The target is a DUF982 domain-containing protein from Rhizobium, and the starting binder is an antibody Fv.

Target sequence: MLRVKRDSFGGPAGNAVPSLGEIGGRVFVLEAVATTALTRLLRHCAADGQTEHIEALRRAIERKCREANLPEAQIAAASEYAQELFKDAMERAGKTPVIGQ

Starting binder, heavy and light chains, each numbered sequentially from its first residue: VH: QVQLQHSGGGLEQPGGSLRISCAASGFTVGLHSMSWVRQAPGKGLQWVSTIKVVLNGLHYADSVRGRFTVSRDTSKNMVYLQMNSLRVEDTALYYCVKGGLGNDFWGQGTLVTVSS VL: DIQMTQSPATLSVSPGETVTLSCRASQSVYNQLAWYRHKAGQAPMILVSGASGRGSGAPARFSGSGYGTEFTLTITSLQSEDFAVYYCLQDLFTPRTFGQGTKVEVK

Modelled complex:
Amino acid sequence: MLRVKRDSFGGPAGNAVPSLGEIGGRVFVLEAVATTALTRLLRHCAADGQTEHIEALRRAIERKCREANLPEAQIAAASEYAQELFKDAMERAGKTPVIGQ
Amino acid sequence: QVQLQHSGGGLEQPGGSLRISCAASGFTVGLHSMSWVRQAPGKGLQWVSTIKVVLNGLHYADSVRGRFTVSRDTSKNMVYLQMNSLRVEDTALYYCVKGGLGNDFWGQGTLVTVSS
Amino acid sequence: DIQMTQSPATLSVSPGETVTLSCRASQSVYNQLAWYRHKAGQAPMILVSGASGRGSGAPARFSGSGYGTEFTLTITSLQSEDFAVYYCLQDLFTPRTFGQGTKVEVK
Repeated sequence: MLRVKRDSFGGPAGNAVPSLGEIGGRVFVLEAVATTALTRLLRHCAADGQTEHIEALRRAIERKCREANLPEAQIAAASEYAQELFKDAMERAGKTPVIGQ
Repeated sequence: QVQLQHSGGGLEQPGGSLRISCAASGFTVGLHSMSWVRQAPGKGLQWVSTIKVVLNGLHYADSVRGRFTVSRDTSKNMVYLQMNSLRVEDTALYYCVKGGLGNDFWGQGTLVTVSS
Repeated sequence: DIQMTQSPATLSVSPGETVTLSCRASQSVYNQLAWYRHKAGQAPMILVSGASGRGSGAPARFSGSGYGTEFTLTITSLQSEDFAVYYCLQDLFTPRTFGQGTKVEVK
């Protein structure tokens, strides 16, 4: 069944609120940018410096979440997500890039 | 409280297919990495597959690549492992695992037996 | 693939003893190393994550250490439920790989 296009409050189409699909696309781009930038940073530091940078980022994210008064459950989920991004960057930084990928 | 309920195990013949399932409660499946780990009789633990929350998030062990497919259904809070072209060496107890920072949680496993 | 080698293969000990288990990776996995206890008939339980962090719900008698390629799990004052198989896991590189296991059994 076709539905009338609506904004997030049920109003007519044309409001500036992005759709769930548009938000998902922005998240994918932000993930790619963050992972790529972090991978490059980690490749330019000593191996023991990598763990220090990751821990500093983890603490900063946790602090920012608490400053924003997020519920503890949301902080825990955000921290797990951040750790997944860090792990992906660490893995890439630990591998020799394949030419042409 | 976190719970993982297994279903779908059983006996199959080589070349057959089976889908095993993991129903999650106490957390949202789409917000966490989910893994399958198996243990063949008399053997150790072997990672099988992971569906991650980040980009390009489907990963498989070489021994199952092309034969097994991991997926999830966020509306039912379920994780699936579709196993095709089954081999005798796929016989194992299959665990569904919720991954996290020091918060791994394992289901009790479901037995898959492949024999002629 | 990263090979994870555990030693010893089997350890016979008495309750109350302190034991140390070893895990060696074929290349550096930094601190991305976990330890599990697996009792027959039960799901594996995480004991250590990040090489030295205590796993959720893990008893205080378990501690981990190491970085790079060499890691240890120490169990102080071994309890009856600690007679089990222990696995290390490198959780950085795909494919994720477990060690072959160390069986801790009663002497």

Every structure and every change in binding described here is computed by a model that scores predicted interfaces; none of it has been measured.

## Trial 1: heavy-chain L101V

Leu101 sits in the third CDR loop of the heavy chain, where it rests against the target's Gln83. The mutation trims it to valine, a slightly smaller hydrophobic side chain.

L101V is predicted to leave binding to the target unchanged, so the best design so far stays as it was. Val101 still reaches Gln83 and also touches the target's Ser79 and Glu80. Likely reason: one small greasy side chain does much the same job here as another.

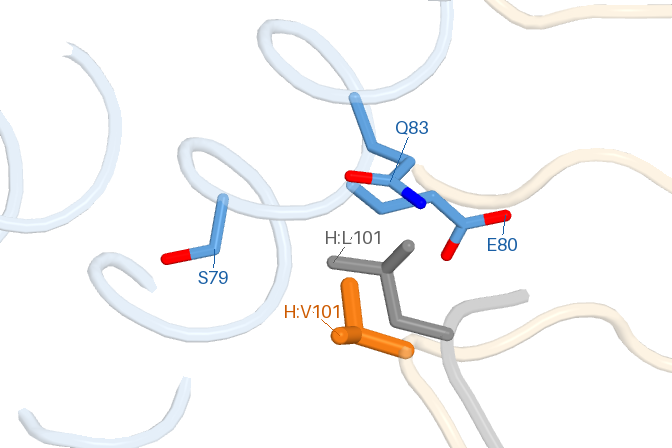
Heavy-chain L101V beside target residues Ser79, Glu80 and Gln83, with the old side chain in gray, the new one in orange and the target's residues in blue. These views use one predicted model apiece and draw its polar contacts as dashes; the text follows the consensus of the predictions, so the two can differ.

## Trial 2: heavy-chain G100L + L101F, light-chain N31Q

Heavy-chain Gly100 makes only slight contact with the target's Glu80, while its neighbor Leu101 rests against Gln83. Light-chain Asn31, in the first CDR loop, grazes the target's Thr51.

Carrying G100L + L101F + N31Q, the mutant is expected to bind about as well as the best design so far, which is kept. Leu100 now lies against the target's Glu80, Gln83 and Glu84, but Phe101 has no lasting contact and Gln31 still only grazes Thr51. Light-chain Tyr30 also loses its hydrogen bond to Gln50 and its packing against Gln50 and Met90. The gains and losses may roughly cancel.

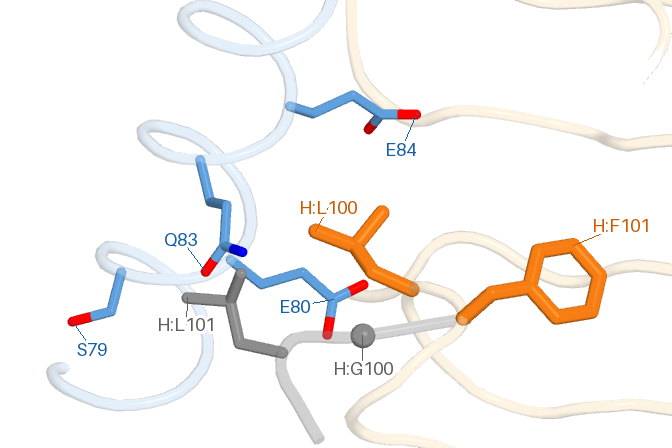
Heavy-chain G100L + L101F, shown with target residues Ser79, Glu80, Gln83 and Glu84.

## Trial 3: heavy-chain G100Y, light-chain A51V

Here Gly100, with its faint contact to the target's Glu80, becomes a large aromatic residue. Light-chain Ala51, in the second CDR loop, has no steady contact with the target and becomes valine.

The predicted effect of G100Y + A51V on binding is positive, and both mutations carry forward. Tyr100 lies against the target's Glu80 and Glu84, and the backbone of heavy-chain Ser33 gains a hydrogen bond to Glu84. Heavy-chain Val54 trades Tyr81 for Asp88. Val51 still touches nothing on the target. Tyrosine's extra surface plausibly helps, but the two mutations are not tested apart.

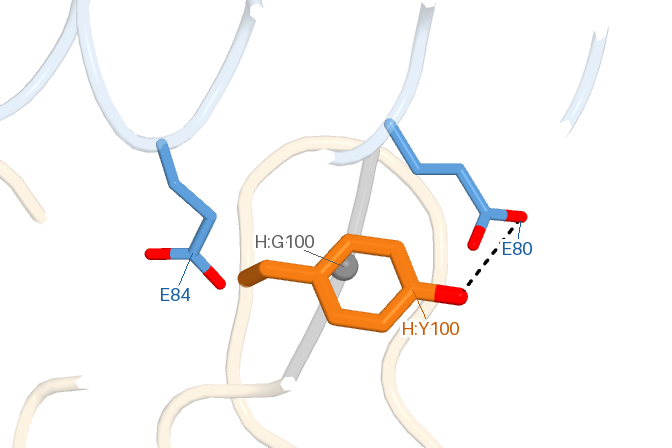
Heavy-chain G100Y near target residues Glu80 and Glu84, with the old binder laid onto the new pose.

## Trial 4: heavy-chain G99E

Gly99 is next to the new Tyr100 and only brushes the target's Glu84. The mutation gives it an acidic side chain.

G99E is predicted to weaken binding to the target, and the best design so far is unchanged. Glu99 sits close to Glu84, which carries the same negative charge. Heavy-chain Lys52 loses its salt bridge with Asp88, and Ser33 loses its backbone hydrogen bond to Glu84. New packing by heavy-chain His32 and Leu101 on Glu80, and by Val54 on Tyr81, doesn't make up for this in the prediction. Repulsion between the two acids is a likely cause.

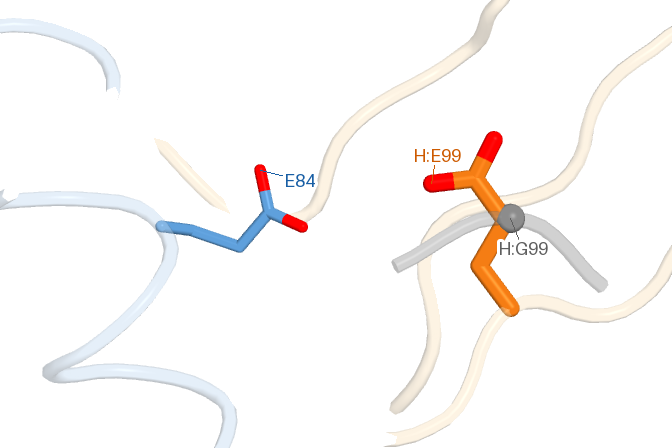
Heavy-chain G99E near the target's Glu84, with the old binder laid onto the new pose.

## Trial 5: heavy-chain G57R + G99E + Y100G

Gly57, in the second CDR loop, has no steady contact with the target. Gly99 brushes Glu84, and Tyr100 lies against Glu80 and Glu84. This mutant repeats G99E, returns position 100 to its original glycine and places an arginine at 57.

Carrying G57R + G99E + Y100G, the binder is predicted to bind better than the best design so far, and all three mutations carry forward. Arg57 forms a salt bridge with the target's Asp88, though it also sits near the like-charged Arg92. Lys52 moves its salt bridge from Asp88 to Glu84, while Glu99 remains close to that same Glu84. Ser33 loses its backbone hydrogen bond, and Gly100 barely meets Glu80. The added positive charge facing Asp88 probably helps, but the trial can't divide the credit.

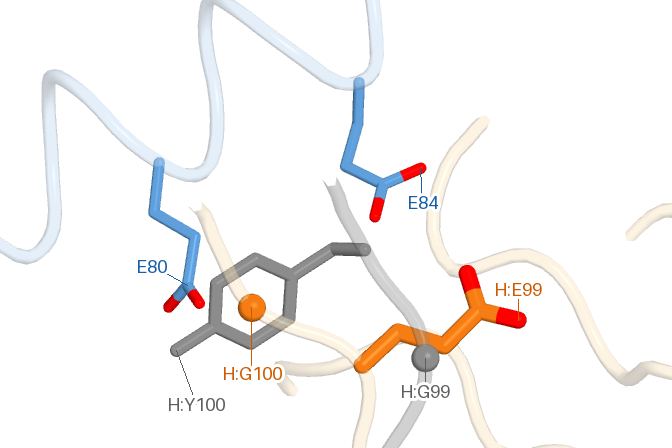
Heavy-chain G99E + Y100G around target residues Glu80 and Glu84, with the old binder laid onto the new pose.

## Trial 6: heavy-chain L55P, light-chain L92G + T94I

Heavy-chain Leu55 nestles against the target's Phe28, Glu31 and Ala32, and its backbone hydrogen-bonds to Glu31. In the light chain's third CDR loop, Leu92 covers Met90 and Glu91, while Thr94 hydrogen-bonds to Glu91 through both backbone and side chain.

The predicted effect of L55P + L92G + T94I on binding is strongly negative, so none is kept. Pro55 scarcely meets Glu31 and Asp88, Gly92 has only a backbone hydrogen bond to Lys95, and Ile94 holds nothing steadily. The whole pose shifts, and Arg57 loses Asp88. Losing two leucine side chains' worth of hydrophobic contact is a reasonable explanation, though the three mutations can't be separated.

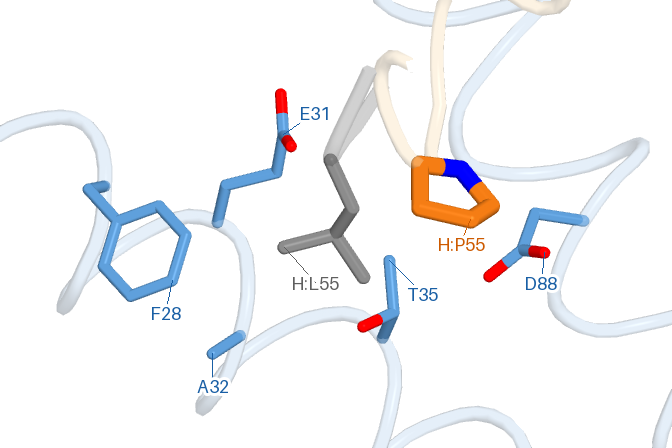
Heavy-chain L55P among target residues Phe28, Glu31, Ala32, Thr35 and Asp88.

## Trial 7: light-chain D91N

Asp91, in the third CDR loop, pairs with the target's Lys87 twice: a salt bridge from its side chain and a hydrogen bond from its backbone. Asparagine is almost the same size but uncharged.

D91N is predicted to leave binding to the target unchanged, and the best design so far stands. The salt bridge disappears while the backbone hydrogen bond remains. The charge at this position seems to contribute little in the model.

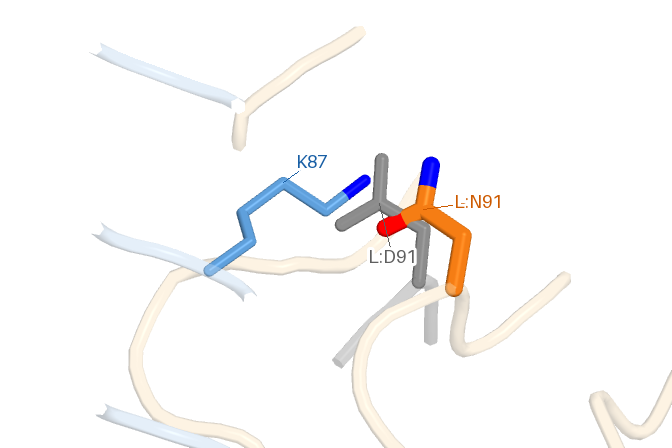
Light-chain D91N beside the target's Lys87.

## Trial 8: light-chain L92Y

Leu92 lies against the target's Met90 and Glu91. The mutation swaps it for a larger, more polar aromatic residue.

Carrying L92Y, the mutant is expected to bind worse than the best design so far, so leucine stays. Tyr92 still touches Met90 but not Glu91. Its neighbors suffer too: Tyr30 lets go of Met90, and Phe93 loses Glu91 and Gly94. Heavy-chain Arg57 picks up packing on Arg92. The bulkier ring probably disturbs a patch that leucine fits well.

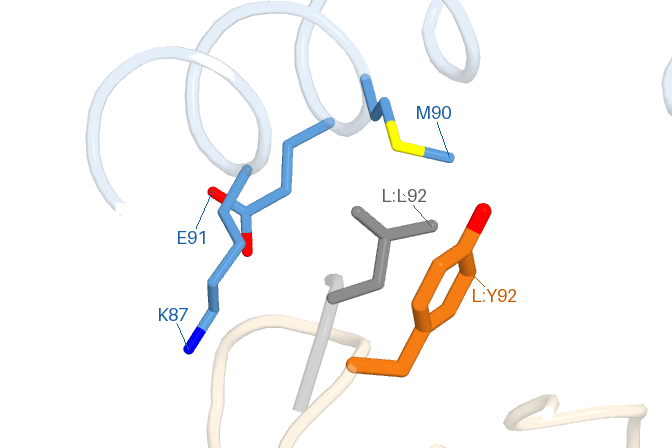
Light-chain L92Y with target residues Lys87, Met90 and Glu91.

## Trial 9: light-chain T94Y

Thr94 holds the target's Glu91 with two hydrogen bonds, one from its backbone and one from its side chain. Tyrosine keeps a hydroxyl group but adds a large ring.

The predicted effect of T94Y on binding is neutral, and threonine is retained. The backbone hydrogen bond survives, while the side chain now packs against Glu91 instead of hydrogen-bonding to it. One kind of contact appears to stand in for the other.

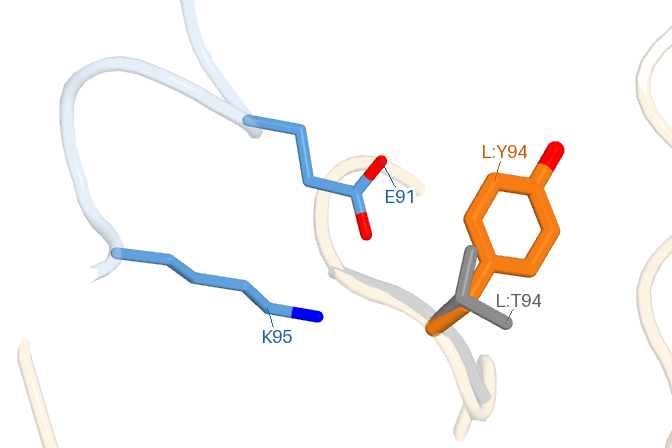
Light-chain T94Y near target residues Glu91 and Lys95.

## Trial 10: light-chain T94R

The same threonine, with its paired hydrogen bonds to Glu91, now gives way to a long, positively charged side chain.

T94R is predicted to weaken binding to the target, and it is not carried forward. Arg94 keeps the backbone hydrogen bond and packs against Glu91, much as tyrosine does, but no salt bridge forms. Elsewhere, Leu92 loses Glu91, and Lys52 swaps Glu84 for Asp88. Arg57 adds packing on Asp88, and light-chain Gln32 gains a hydrogen bond to Lys87. These mixed changes don't clearly explain the drop.

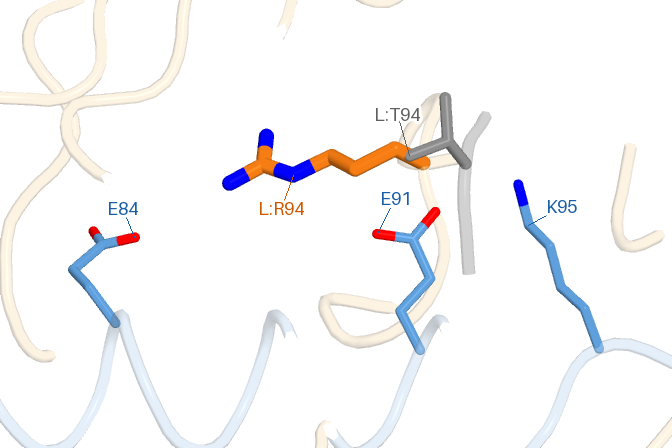
Light-chain T94R with target residues Glu84, Glu91 and Lys95.

## Trial 11: heavy-chain K52D + V54H + E99R

Lys52 and Val54 share the second CDR loop. Lys52 has a salt bridge with the target's Glu84 and sits near the like-charged Lys87; Val54 covers Glu84, Leu85 and Asp88. Glu99 lies near Glu84.

Carrying K52D + V54H + E99R, the mutant is predicted to bind far worse than the best design so far, which remains in place. Asp52 now faces Glu84, acid against acid, and Arg99 comes close to Lys87, base against base. His54 touches Glu31, Tyr81, Leu85 and Asp88, but Ser33 loses its hydrogen bond to Glu84 and Leu55 loses its backbone bond to Glu31. Mismatched charge is the likely theme, with no way to weigh each mutation.

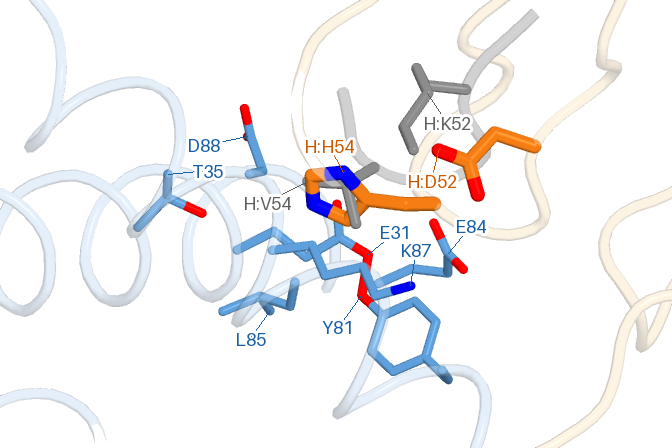
Heavy-chain K52D + V54H, shown chiefly with target residues Glu31, Tyr81, Glu84, Leu85, Lys87 and Asp88.

## Trial 12: heavy-chain R57N, light-chain F93Y

Arg57 has its salt bridge with Asp88 and its uneasy closeness to the target's Arg92. Light-chain Phe93 lies across Glu91, Gly94 and Lys95.

The predicted effect of R57N + F93Y on binding is negative, and neither mutation is kept. Asn57 barely reaches Asp88, Val54 loses its own contact there, and Tyr93 touches only Glu91. Asparagine has no charge with which to replace the salt bridge, which may matter, but the loss could equally come from position 93.

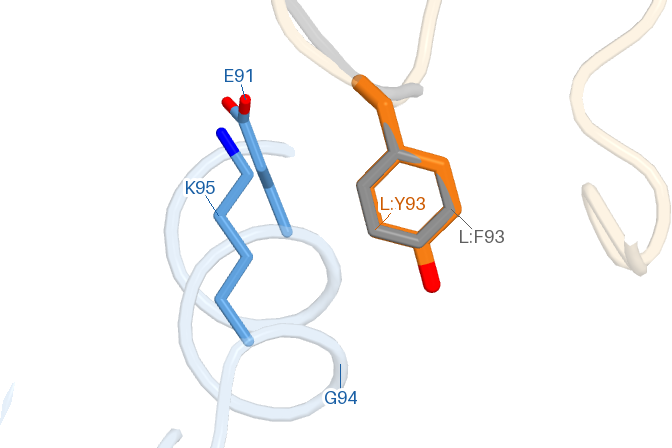
Light-chain F93Y with target residues Glu91, Gly94 and Lys95.

## Trial 13: heavy-chain S33Y + L55Y + G100H

Ser33, in the first CDR loop, hydrogen-bonds to the target's Glu84. Leu55 sits against Phe28, Glu31 and Ala32, with its backbone bonded to Glu31, and Gly100 barely meets Glu80. All three become larger.

S33Y + L55Y + G100H is predicted to weaken binding to the target severely, and the best design so far is untouched. The model doesn't settle on a trustworthy arrangement, so there are no new contacts to interpret. Too much bulk is possible, but the prediction can't show it.

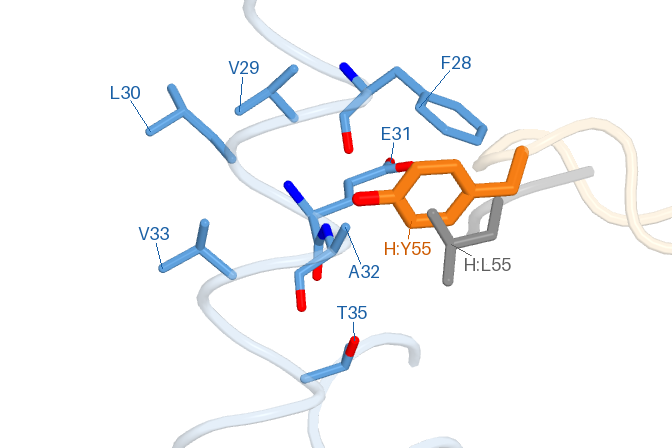
Heavy-chain L55Y, laid onto the earlier design's pose, near target residues including Phe28, Glu31 and Ala32.

## Trial 14: heavy-chain H32D, light-chain T94S

His32, in the first CDR loop, hydrogen-bonds to the target's Glu80. Light-chain Thr94 again starts with its two hydrogen bonds to Glu91.

Carrying H32D + T94S, the mutant is expected to bind much like the best design so far, which is kept. Ser94 preserves both hydrogen bonds, as its matching hydroxyl group would suggest. Asp32 gives up the bond to Glu80 and sits near that like charge, a change the model seems to tolerate.

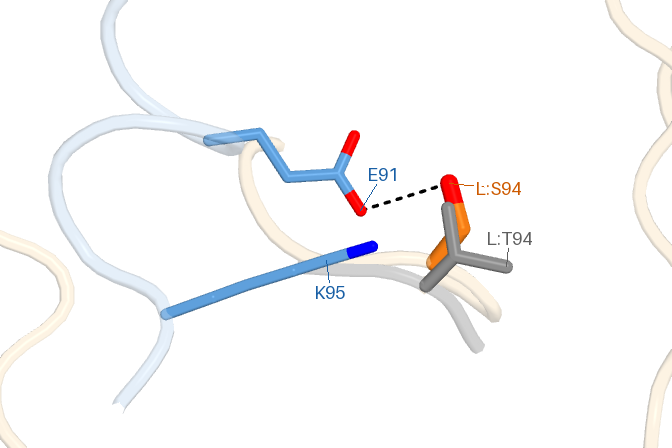
Light-chain T94S beside target residues Glu91 and Lys95.

## Trial 15: heavy-chain V54D, light-chain L92I

Val54 packs against Glu84, Leu85 and Asp88, and light-chain Leu92 against Met90 and Glu91. One mutation introduces an acid; the other only reshapes a hydrophobic side chain.

The predicted effect of V54D + L92I on binding is negative, so both are dropped. Asp54 touches Tyr81 and Glu84, bringing it near a like charge, and Ile92 covers Lys87 and Met90 but not Glu91. Ser33 loses its hydrogen bond to Glu84, and Leu55 loses its backbone bond to Glu31. An acid facing acids is the likelier culprit, though L92I isn't ruled out.

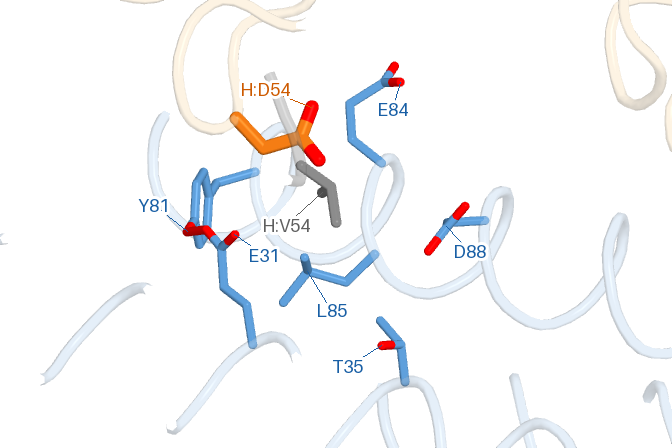
Heavy-chain V54D, shown chiefly with target residues Tyr81, Glu84, Leu85 and Asp88.

## Trial 16: light-chain R96Y

Arg96 lies near the end of the light chain's third CDR loop and has no steady contact with the target. The mutation replaces its charge with an aromatic ring.

R96Y is predicted to strengthen binding to the target, and it carries forward. Tyr96 doesn't touch the target either, so the contacts don't explain the gain. An indirect effect within the antibody is possible, but untested.

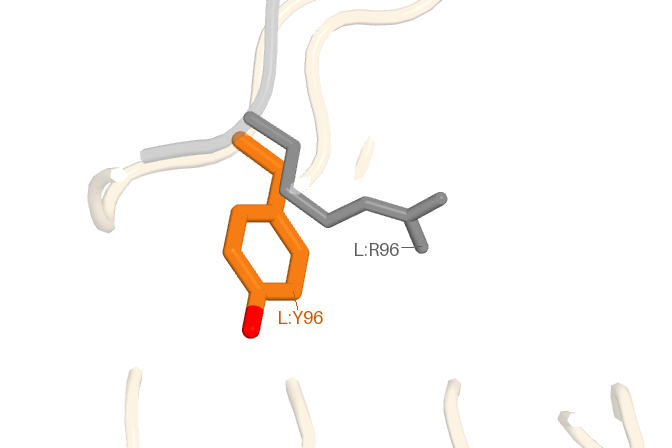
Light-chain R96Y, with no target residue close enough to be drawn.

## The final design

The mutant from the last trial is the overall best, with predicted binding far better than the start. It differs by heavy-chain G57R + G99E and light-chain A51V + R96Y.

Final binder, heavy and light chains: VH: QVQLQHSGGGLEQPGGSLRISCAASGFTVGLHSMSWVRQAPGKGLQWVSTIKVVLNRLHYADSVRGRFTVSRDTSKNMVYLQMNSLRVEDTALYYCVKEGLGNDFWGQGTLVTVSS VL: DIQMTQSPATLSVSPGETVTLSCRASQSVYNQLAWYRHKAGQAPMILVSGVSGRGSGAPARFSGSGYGTEFTLTITSLQSEDFAVYYCLQDLFTPYTFGQGTKVEVK

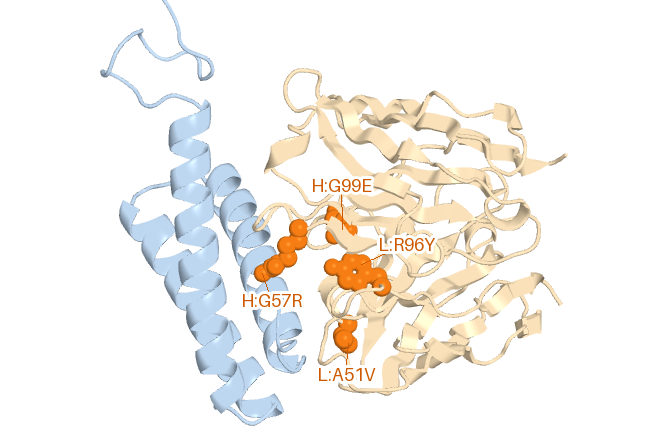
The whole final complex, with the target in pale blue, the binder in pale orange and the side chains that differ from the start as orange spheres.

## What this target wants from a binder

The predictions favor a heavy-chain second CDR loop that combines grease with positive charge. Leu55 fills the spot by Phe28, Glu31 and Ala32, and both mutants that replace it fare far worse, though always alongside other mutations. Val54 suits the stretch around Glu84, Leu85 and Asp88; the mutants with aspartate or histidine there do worse, again in company. Basic side chains at 52 and 57 match Glu84 and Asp88.

On the light chain, position 92 wants leucine against Met90 and Glu91: tyrosine alone is predicted to weaken binding. Position 94 accepts threonine or tyrosine, and apparently serine, but not arginine. At 91, the backbone bond to Lys87 seems to be enough, since asparagine matches aspartate.

The main thing to avoid is new acid facing the target's Glu84. Glu99 shows the limits of that rule: it hurts when added alone beside Tyr100, yet belongs to the better design that also has Arg57 and Gly100. Finally, R96Y is a reminder that a position without target contacts can still matter in the prediction.